# Minibinder design against RsmD from Mycoplasma phocimorsus

The target is the 16S rRNA (guanine(966)-N(2))-methyltransferase RsmD from Mycoplasma phocimorsus.

Target sequence: MIKIISGELRHRKLISHINKKIRPTQHRIREAIFNYLRFNENKKRFLDLFAGTGAMGIEAVSNGYEFVDFVEKGIDICNVIKQNIDLLKLKNVNLFCKDFLDYLYLTTETYSVIFIDPPYDDISAYNKSLNIIKNRSILEPEGIVIVETRRKKDINLDGYEILSEKNYGLTTIFYLTKSFNEI

Starting minibinder: QEYSLSELDDQFYIVTGRSISEATPEQFAEFYELAGEHRDILEDGDDDAAARDLRRKLIAWKTRFRESQQ

Here is the predicted structure of the unmutated complex.
Amino acid sequence: MIKIISGELRHRKLISHINKKIRPTQHRIREAIFNYLRFNENKKRFLDLFAGTGAMGIEAVSNGYEFVDFVEKGIDICNVIKQNIDLLKLKNVNLFCKDFLDYLYLTTETYSVIFIDPPYDDISAYNKSLNIIKNRSILEPEGIVIVETRRKKDINLDGYEILSEKNYGLTTIFYLTKSFNEI
Amino acid sequence: QEYSLSELDDQFYIVTGRSISEATPEQFAEFYELAGEHRDILEDGDDDAAARDLRRKLIAWKTRFRESQQ
């Protein structure tokens, strides 16, 4: 059972029946992320790039982000996100049922926070998303990219500064910002 | 490579927040050419300079499109 942990939607339950390879963000990790973000006053636009059930993006809505965009490739999983958006009567949200590469190359939006949690064994998804976000200036100045991974040694962080790195069992959470020393 | 109309509508929605049906034939033709550049980047592999240039073009086009809708 997935519940919203904090903010205006605290304790609301999500429809979370996932029968695909996409796993939901663990409650403990979602709690830790939004505790870290509690002191980030830049709450303009949040991107849940591999949304799954949408728990992370919905938590952002609950915590006062003005706009939240969800990207999810799977049609069945997108229907779950849509049901949760309708159930919770969320406003200022967009759902893009597309592959992350198509989204990242076409978006004209800029984000204050981006969450990246592809399937853990898809190293290419981590590295391509980080590279495109950096090179297309998709992250706002002083914005934060959050990466959830079990393969931290395989993640290419070139061009990013590590603000924090936290470990939760086998999972690592990177909090990144764009390096200003980049040429 | 050609995309179906459904795929082009999805791409149009990503860029504009609107349906492709809201575009004039001229606006659609302009968007189609920009989408062609996106397809070229995907097919030919990453080209960081082309990708940055496409973002600038898409933002400028979106601004003109939204102004025409007011």

The structures here are predicted, and every verdict on binding is computed from them rather than measured.

## The binder's three helices

The first variant, Q11Y in helix 1, underperforms the starting design in silico. Neither the glutamine nor the tyrosine version docks reliably, so contacts cannot explain the difference. The start remains the baseline.

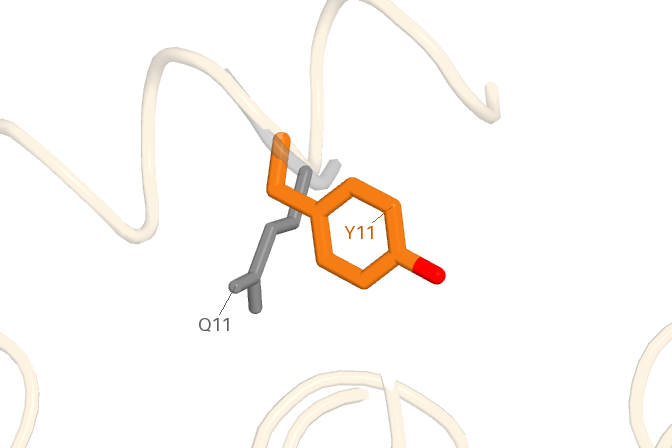
Q11Y, with the old binder laid onto the new pose and no target residue near enough to draw; close-ups show old side chains in gray, new ones in orange and target residues in blue. Each close-up shows one of several predicted models, with close polar atoms joined by dashes; the discussion ignores those that don't recur across predictions.

L54G, in helix 3, is predicted to impair binding and is dropped. Again, neither version has a dependable placement. Glycine tends to destabilize helices, which may be the cost.

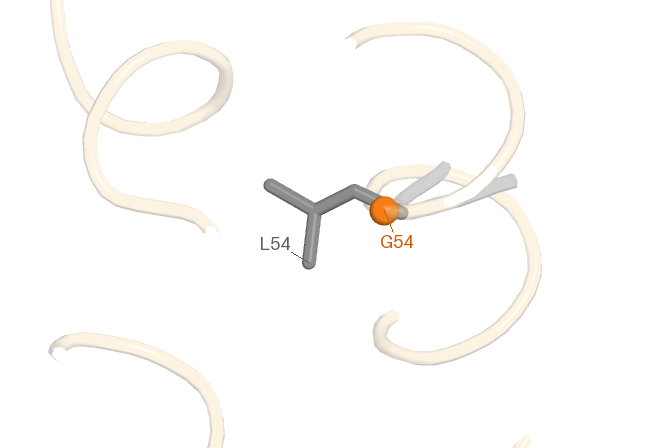
L54G, with the old binder laid onto the new pose and no target residue near enough to draw.

Combining Q11Y, L42I, D46N and R56E is expected to enhance affinity greatly. The binder now settles on a defined site. Its Tyr11 lies against the target's Lys98, Asp102 and Leu106, while Ile42, in helix 2, rests on the target's Tyr105. Asn46 and Glu56 make no consistent contact.

An aromatic ring and a branched hydrocarbon plausibly suit these exposed leucine and tyrosine side chains. No single swap can take the credit, however, and Q11Y alone was unfavorable. All four enter the baseline.

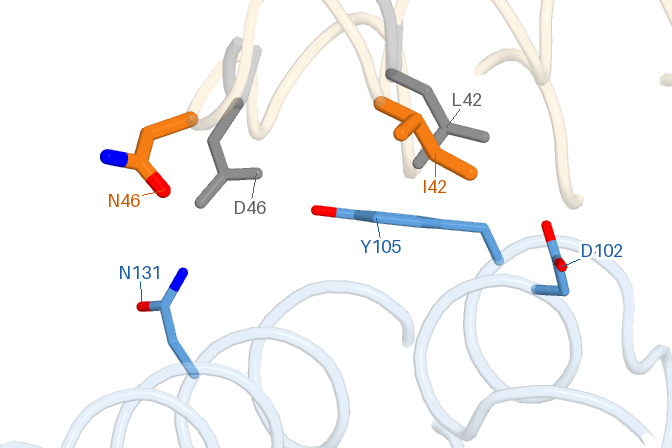
L42I and D46N, shown with target residues Asp102, Tyr105 and Asn131.

## Contacts around the target's Lys98, Leu106 and Arg136

A variant with D10K, H38F, R52V and R55H is expected to be a much weaker binder. In the baseline, the binder's Asp10 forms a salt bridge with the target's Lys98, His38 hydrogen-bonds to Asp102, and Arg52 leans on Asn135. The binder's Arg55 hydrogen-bonds to Thr110 and to the backbone of Thr107, Glu109 and Arg136.

After the swaps, the docking becomes uncertain. Lys10 would face a like charge, Phe38 cannot hydrogen-bond through its ring, and His55 lacks arginine's reach. Any of these could matter, and none is kept.

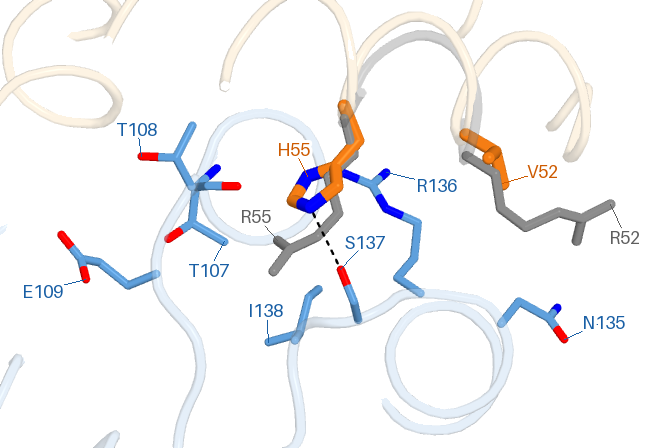
R55H and R52V, shown with the target's Thr107 to Glu109 and Asn135 to Ile138.

Together, D10Y, V15T, D48P and A51I are predicted to be very harmful. The baseline's Val15 touches the target's Leu106, Asp48 hydrogen-bonds to Asn131 and Asn135, and Ala51 sits against Tyr105 and Arg136. The variant has no reliable binding mode. It gives up the charge that pairs with Lys98, makes position 15 more polar, and puts proline and extra bulk into helix 3, so the blame cannot be assigned.

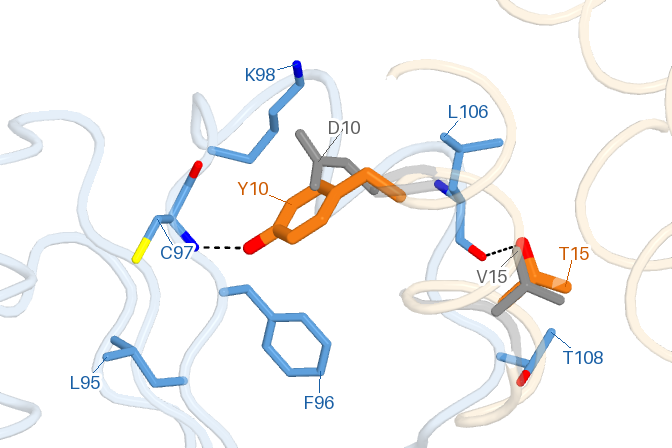
D10Y and V15T, shown with the target's Leu95 to Lys98, Leu106 and Thr108.

V15A on its own is expected to reduce affinity sharply. Valine's branched side chain covers part of the target's Leu106, and with alanine the binder no longer docks convincingly. This hydrophobic contact seems important in holding helix 1, and Val15 stays.

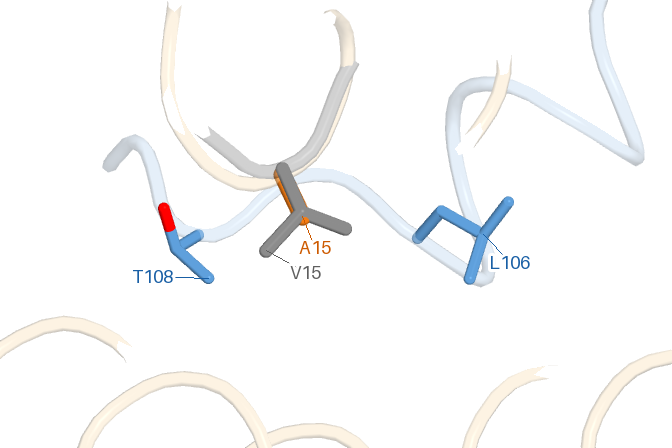
V15A, shown with target residues Leu106 and Thr108.

## The target's Asn94 to Phe96 strand and the binder's periphery

Y13R, in helix 1, outperforms the baseline in silico by a wide margin. The old tyrosine hydrogen-bonds to the target's Asn94 and lies against Phe96. Arginine keeps the Phe96 contact but hydrogen-bonds to the backbone of Leu95 instead. Its long, flexible side chain can rest along a ring while donating to a backbone carbonyl, which may suit this strand better.

Other contacts shift too. The binder's Ile14 gains the target's Thr107 and loses Lys98, Val15 gains a backbone hydrogen bond to Thr108, and His38 sits less snugly against Asp102. Some of the benefit may therefore come from a reseating of helix 1. Arg13 is carried forward.

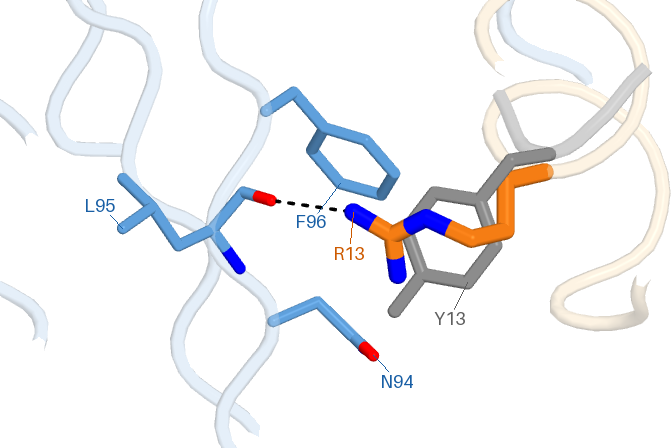
Y13R, shown with target residues Asn94, Leu95 and Phe96.

The pair D9N and E33S is predicted to improve binding. Neither position, in helix 1 and helix 2 respectively, engages the target consistently before or after, so contacts do not explain the gain. Removing two negative charges might act indirectly. Both swaps join the baseline.

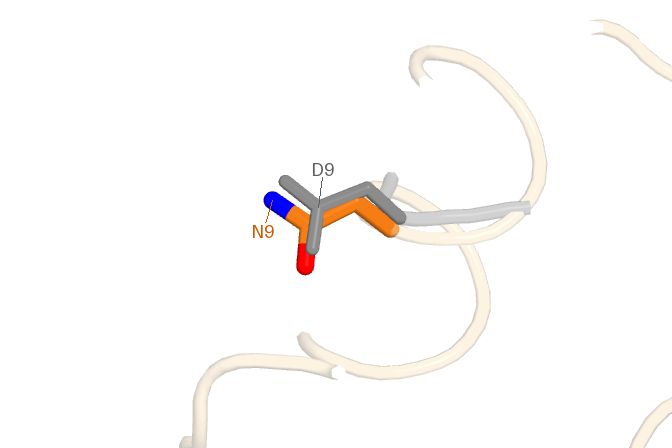
D9N, with no target residue near enough to draw.

## The central patch and its flanks

With E7R, I14L, H38N and I59V, the design is expected to be a far weaker binder. In this baseline, Ile14 nestles among the target's Phe96, Lys98, Tyr103, Leu106 and Thr107. The binder's His38 bonds to Asp102 and lies against Tyr105 and Leu106, Ile59 meets Thr108, and Glu7 only grazes Lys98.

The variant has no well-defined placement. Leucine branches differently from isoleucine, asparagine lacks histidine's ring, and valine is shorter. Small losses of fit could add up, and Arg7 brings a positive charge near Lys98.

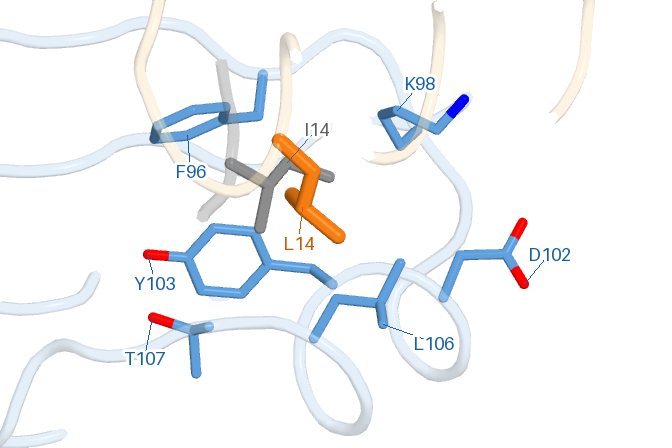
I14L, shown with target residues Phe96, Lys98, Asp102, Tyr103, Leu106 and Thr107.

Making V15G, D48H, R52T and R55H at once is predicted to impair binding severely, and the docking again becomes unreliable. Glycine removes the side chain that covers the target's Leu106. The other swaps alter the helix 3 residues that hold the target's Asn131, Asn135 and the loop from Thr107 to Thr110. With both regions disturbed, their shares cannot be separated.

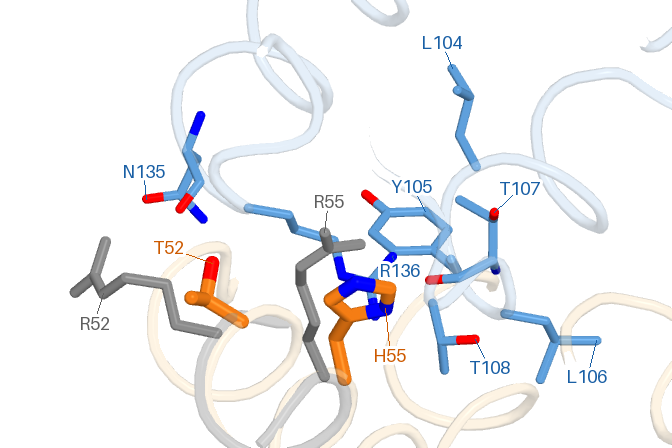
R55H and R52T, with the variant laid onto the earlier design's pose, shown with the target's Leu104 to Thr108, Asn135 and Arg136.

## Helix 2 and the target's Asp102 and Tyr105

Y32E with H38G underperforms badly in silico. Binder position 32 has no stable contact as either residue. Gly38, by contrast, loses histidine's hydrogen bond to the target's Asp102 and its contacts with Tyr105 and Leu106. Losing a ring that serves both polar and nonpolar neighbors is the likelier cause, although Y32E could affect the binder's own fold.

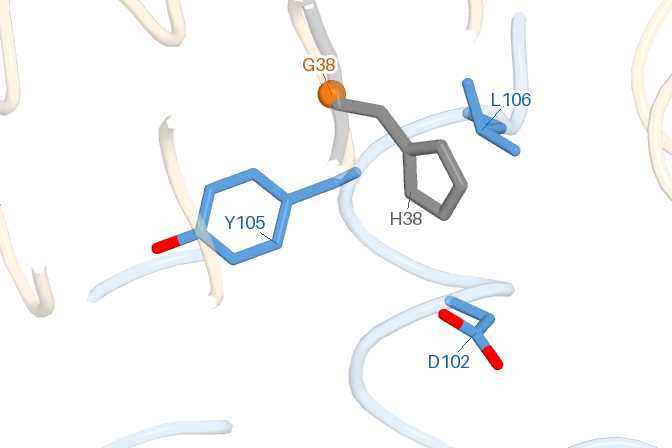
H38G, shown with target residues Asp102, Tyr105 and Leu106.

E37I is expected to reduce affinity substantially, even though neither side chain consistently touches the target. The changes appear elsewhere: the binder's His38 trades contact with the target's Tyr105 for closer contact with Asp102, Ile42 loses Leu101, and Arg55 loses Ile138. Isoleucine may disturb how helix 2 sits, though the contacts do not show why. Glu37 remains.

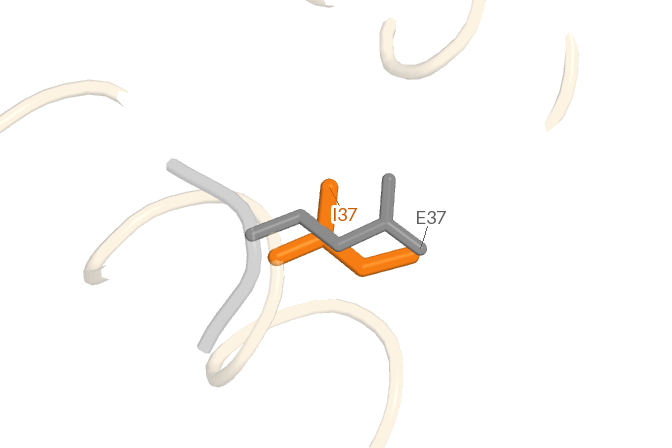
E37I, with no target residue near enough to draw.

## Helix 1 and the target's Phe96 to Thr108

I14V plus V15N is predicted to be very harmful, leaving no trustworthy binding mode. Valine trims the side chain that fills the space between the target's Phe96, Tyr103 and Leu106. Asparagine sets a polar amide where Val15 meets Leu106. Both plausibly weaken the same hydrophobic patch, and neither is retained.

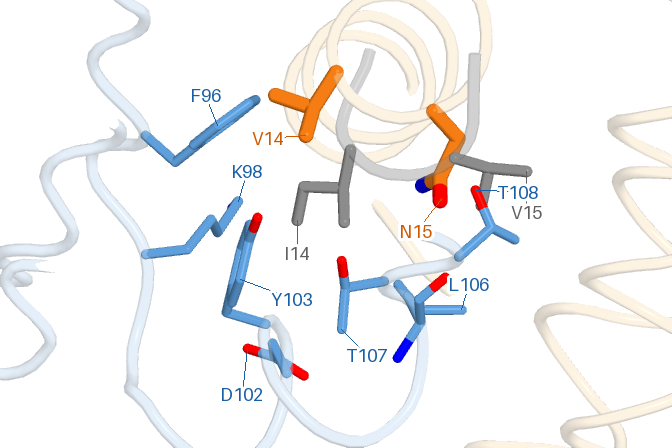
I14V and V15N, with the variant laid onto the earlier design's pose, shown with target residues including Phe96, Tyr103, Leu106 and Thr108.

The variant carrying Y11F, I14F, E22S and N46G is expected to be a much weaker binder. Its placement is uncertain, so the old contacts are the only guide. Phe11 keeps a ring but drops the hydroxyl from a residue lying by the target's Lys98 and Asp102, and Phe14 may be too bulky for isoleucine's niche. The binder's Asn46, which in this baseline hydrogen-bonds to the target's Tyr105, loses its side chain. Glu22 has no regular contact to lose.

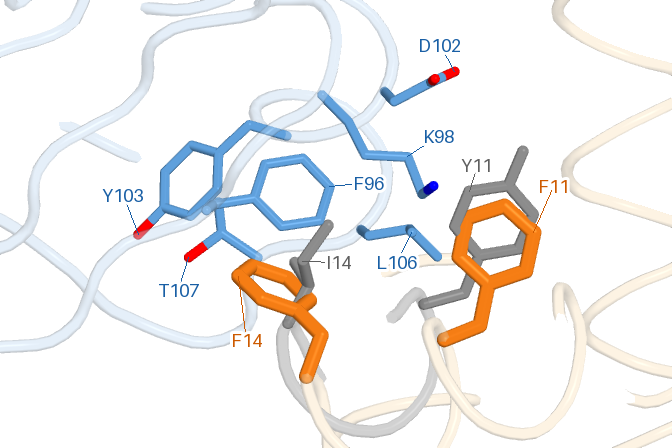
I14F and Y11F, shown with target residues Phe96, Lys98, Asp102, Tyr103, Leu106 and Thr107.

Pairing S6R with E22Q is predicted to impair binding heavily. Neither binder position holds the target before or after, so the contacts offer no explanation. The pair makes the binder less negative, as D9N with E33S does, which argues against a simple rule about net charge.

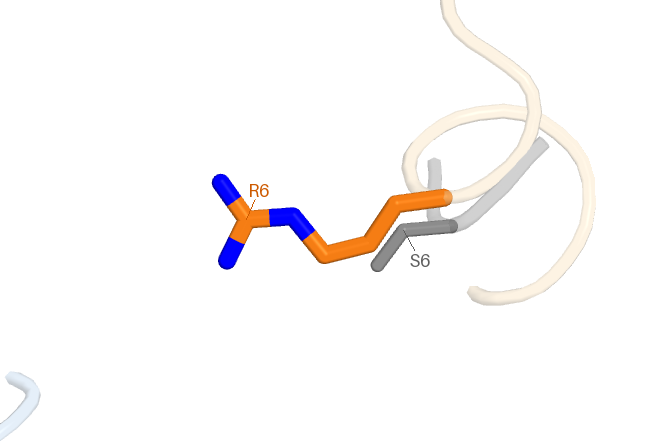
S6R, with no target residue near enough to draw.

V15A, now on the baseline containing Asn9, Arg13 and Ser33, is expected to reduce affinity, though less drastically than before. Alanine loses the contact with the target's Leu106 but keeps the backbone hydrogen bond to Thr108, which needs no particular side chain. The rest of the interface may now cushion the loss, but valine is still preferred.

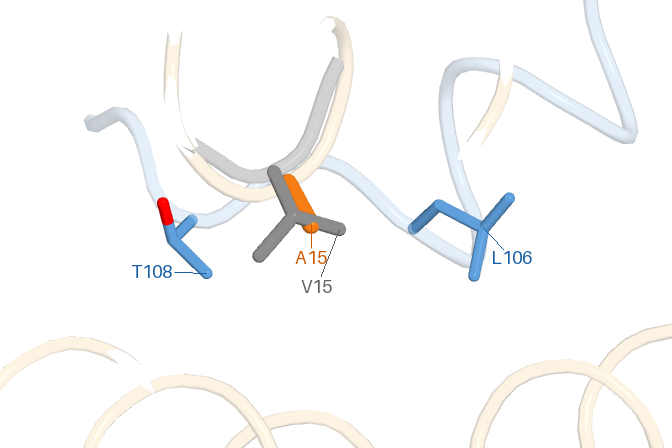
V15A on the updated baseline, shown with target residues Leu106 and Thr108.

## Helix 3 and the target's Asn131 to Ile138

A51L underperforms in silico by a large margin. The binder's Ala51 fits against the target's Tyr105 and Arg136, close enough for its backbone to hydrogen-bond to Arg136. With leucine, the binder finds no reliable seat. The likely reason is lack of room, which also fits the earlier variant containing A51I.

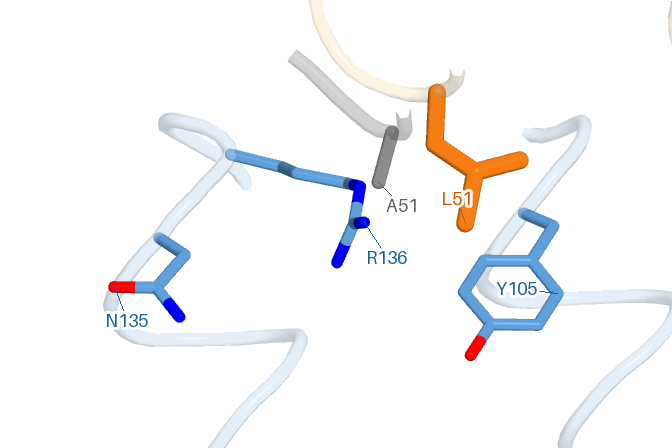
A51L, shown with target residues Tyr105, Asn135 and Arg136.

Combining E7Q, I14H, D48Y and R55Y is predicted to be severely harmful, and no clear docking survives. His14 puts a polar ring in a largely hydrophobic niche, while Tyr48 replaces the small acid that bonds to the target's Asn131. Tyr55 cannot reproduce arginine's fan of hydrogen bonds to the target's backbone. E7Q alters only a glancing contact with Lys98, but no swap is isolated here.

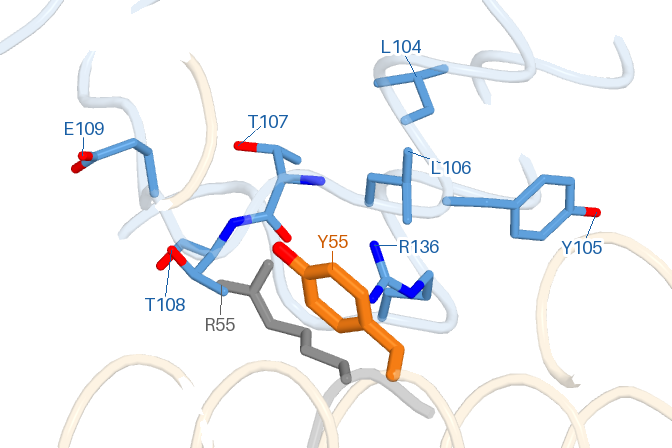
R55Y, with the variant laid onto the earlier design's pose, shown with the target's Leu104 to Glu109 and Arg136.

## What the predictions favor for this target

The best design carries D9N, Q11Y, Y13R, E33S, L42I, D46N and R56E. It has a confidently modelled interface and is expected to be a far stronger binder than the start.

Final sequence: QEYSLSELNDYFRIVTGRSISEATPEQFAEFYSLAGEHRDIIEDGNDDAAARDLREKLIAWKTRFRESQQ

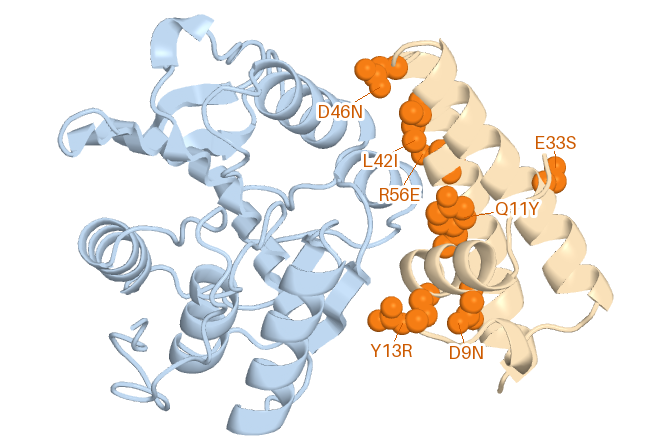
The whole final complex, with the target in pale blue, the binder in pale orange and side chains that differ from the start as orange spheres.

The predictions favor close hydrophobic coverage of the target's Tyr105 and Leu106. The binder's Tyr11, Ile14, Val15, His38 and Leu58 surround Leu106, while His38, Ile41, Ile42 and Ala51 meet Tyr105. Single swaps support valine over alanine at position 15, a small residue at 51, and arginine over tyrosine at 13, where it reaches the target's Leu95 backbone.

Polar contacts frame this patch. The modelled interface pairs the binder's Asp10 with the target's Lys98, His38 with Asp102, Asn46 with Tyr105, Asp48 with Asn131, and Lys62 with Thr108 and Glu109. The binder's Arg55 ties together several target backbone groups despite the nearby positive charge of Arg136. Every variant replacing Asp10, Ile14, His38, Asp48 or Arg55 fares much worse in silico, though always alongside other swaps, so their individual importance is inferred.

The predictions argue against shrinking position 15, enlarging position 51, reshaping Ile14 or stripping these polar partners. They also call for care with binder positions that make no contact, since E37I alone and S6R with E22Q both carry large predicted costs.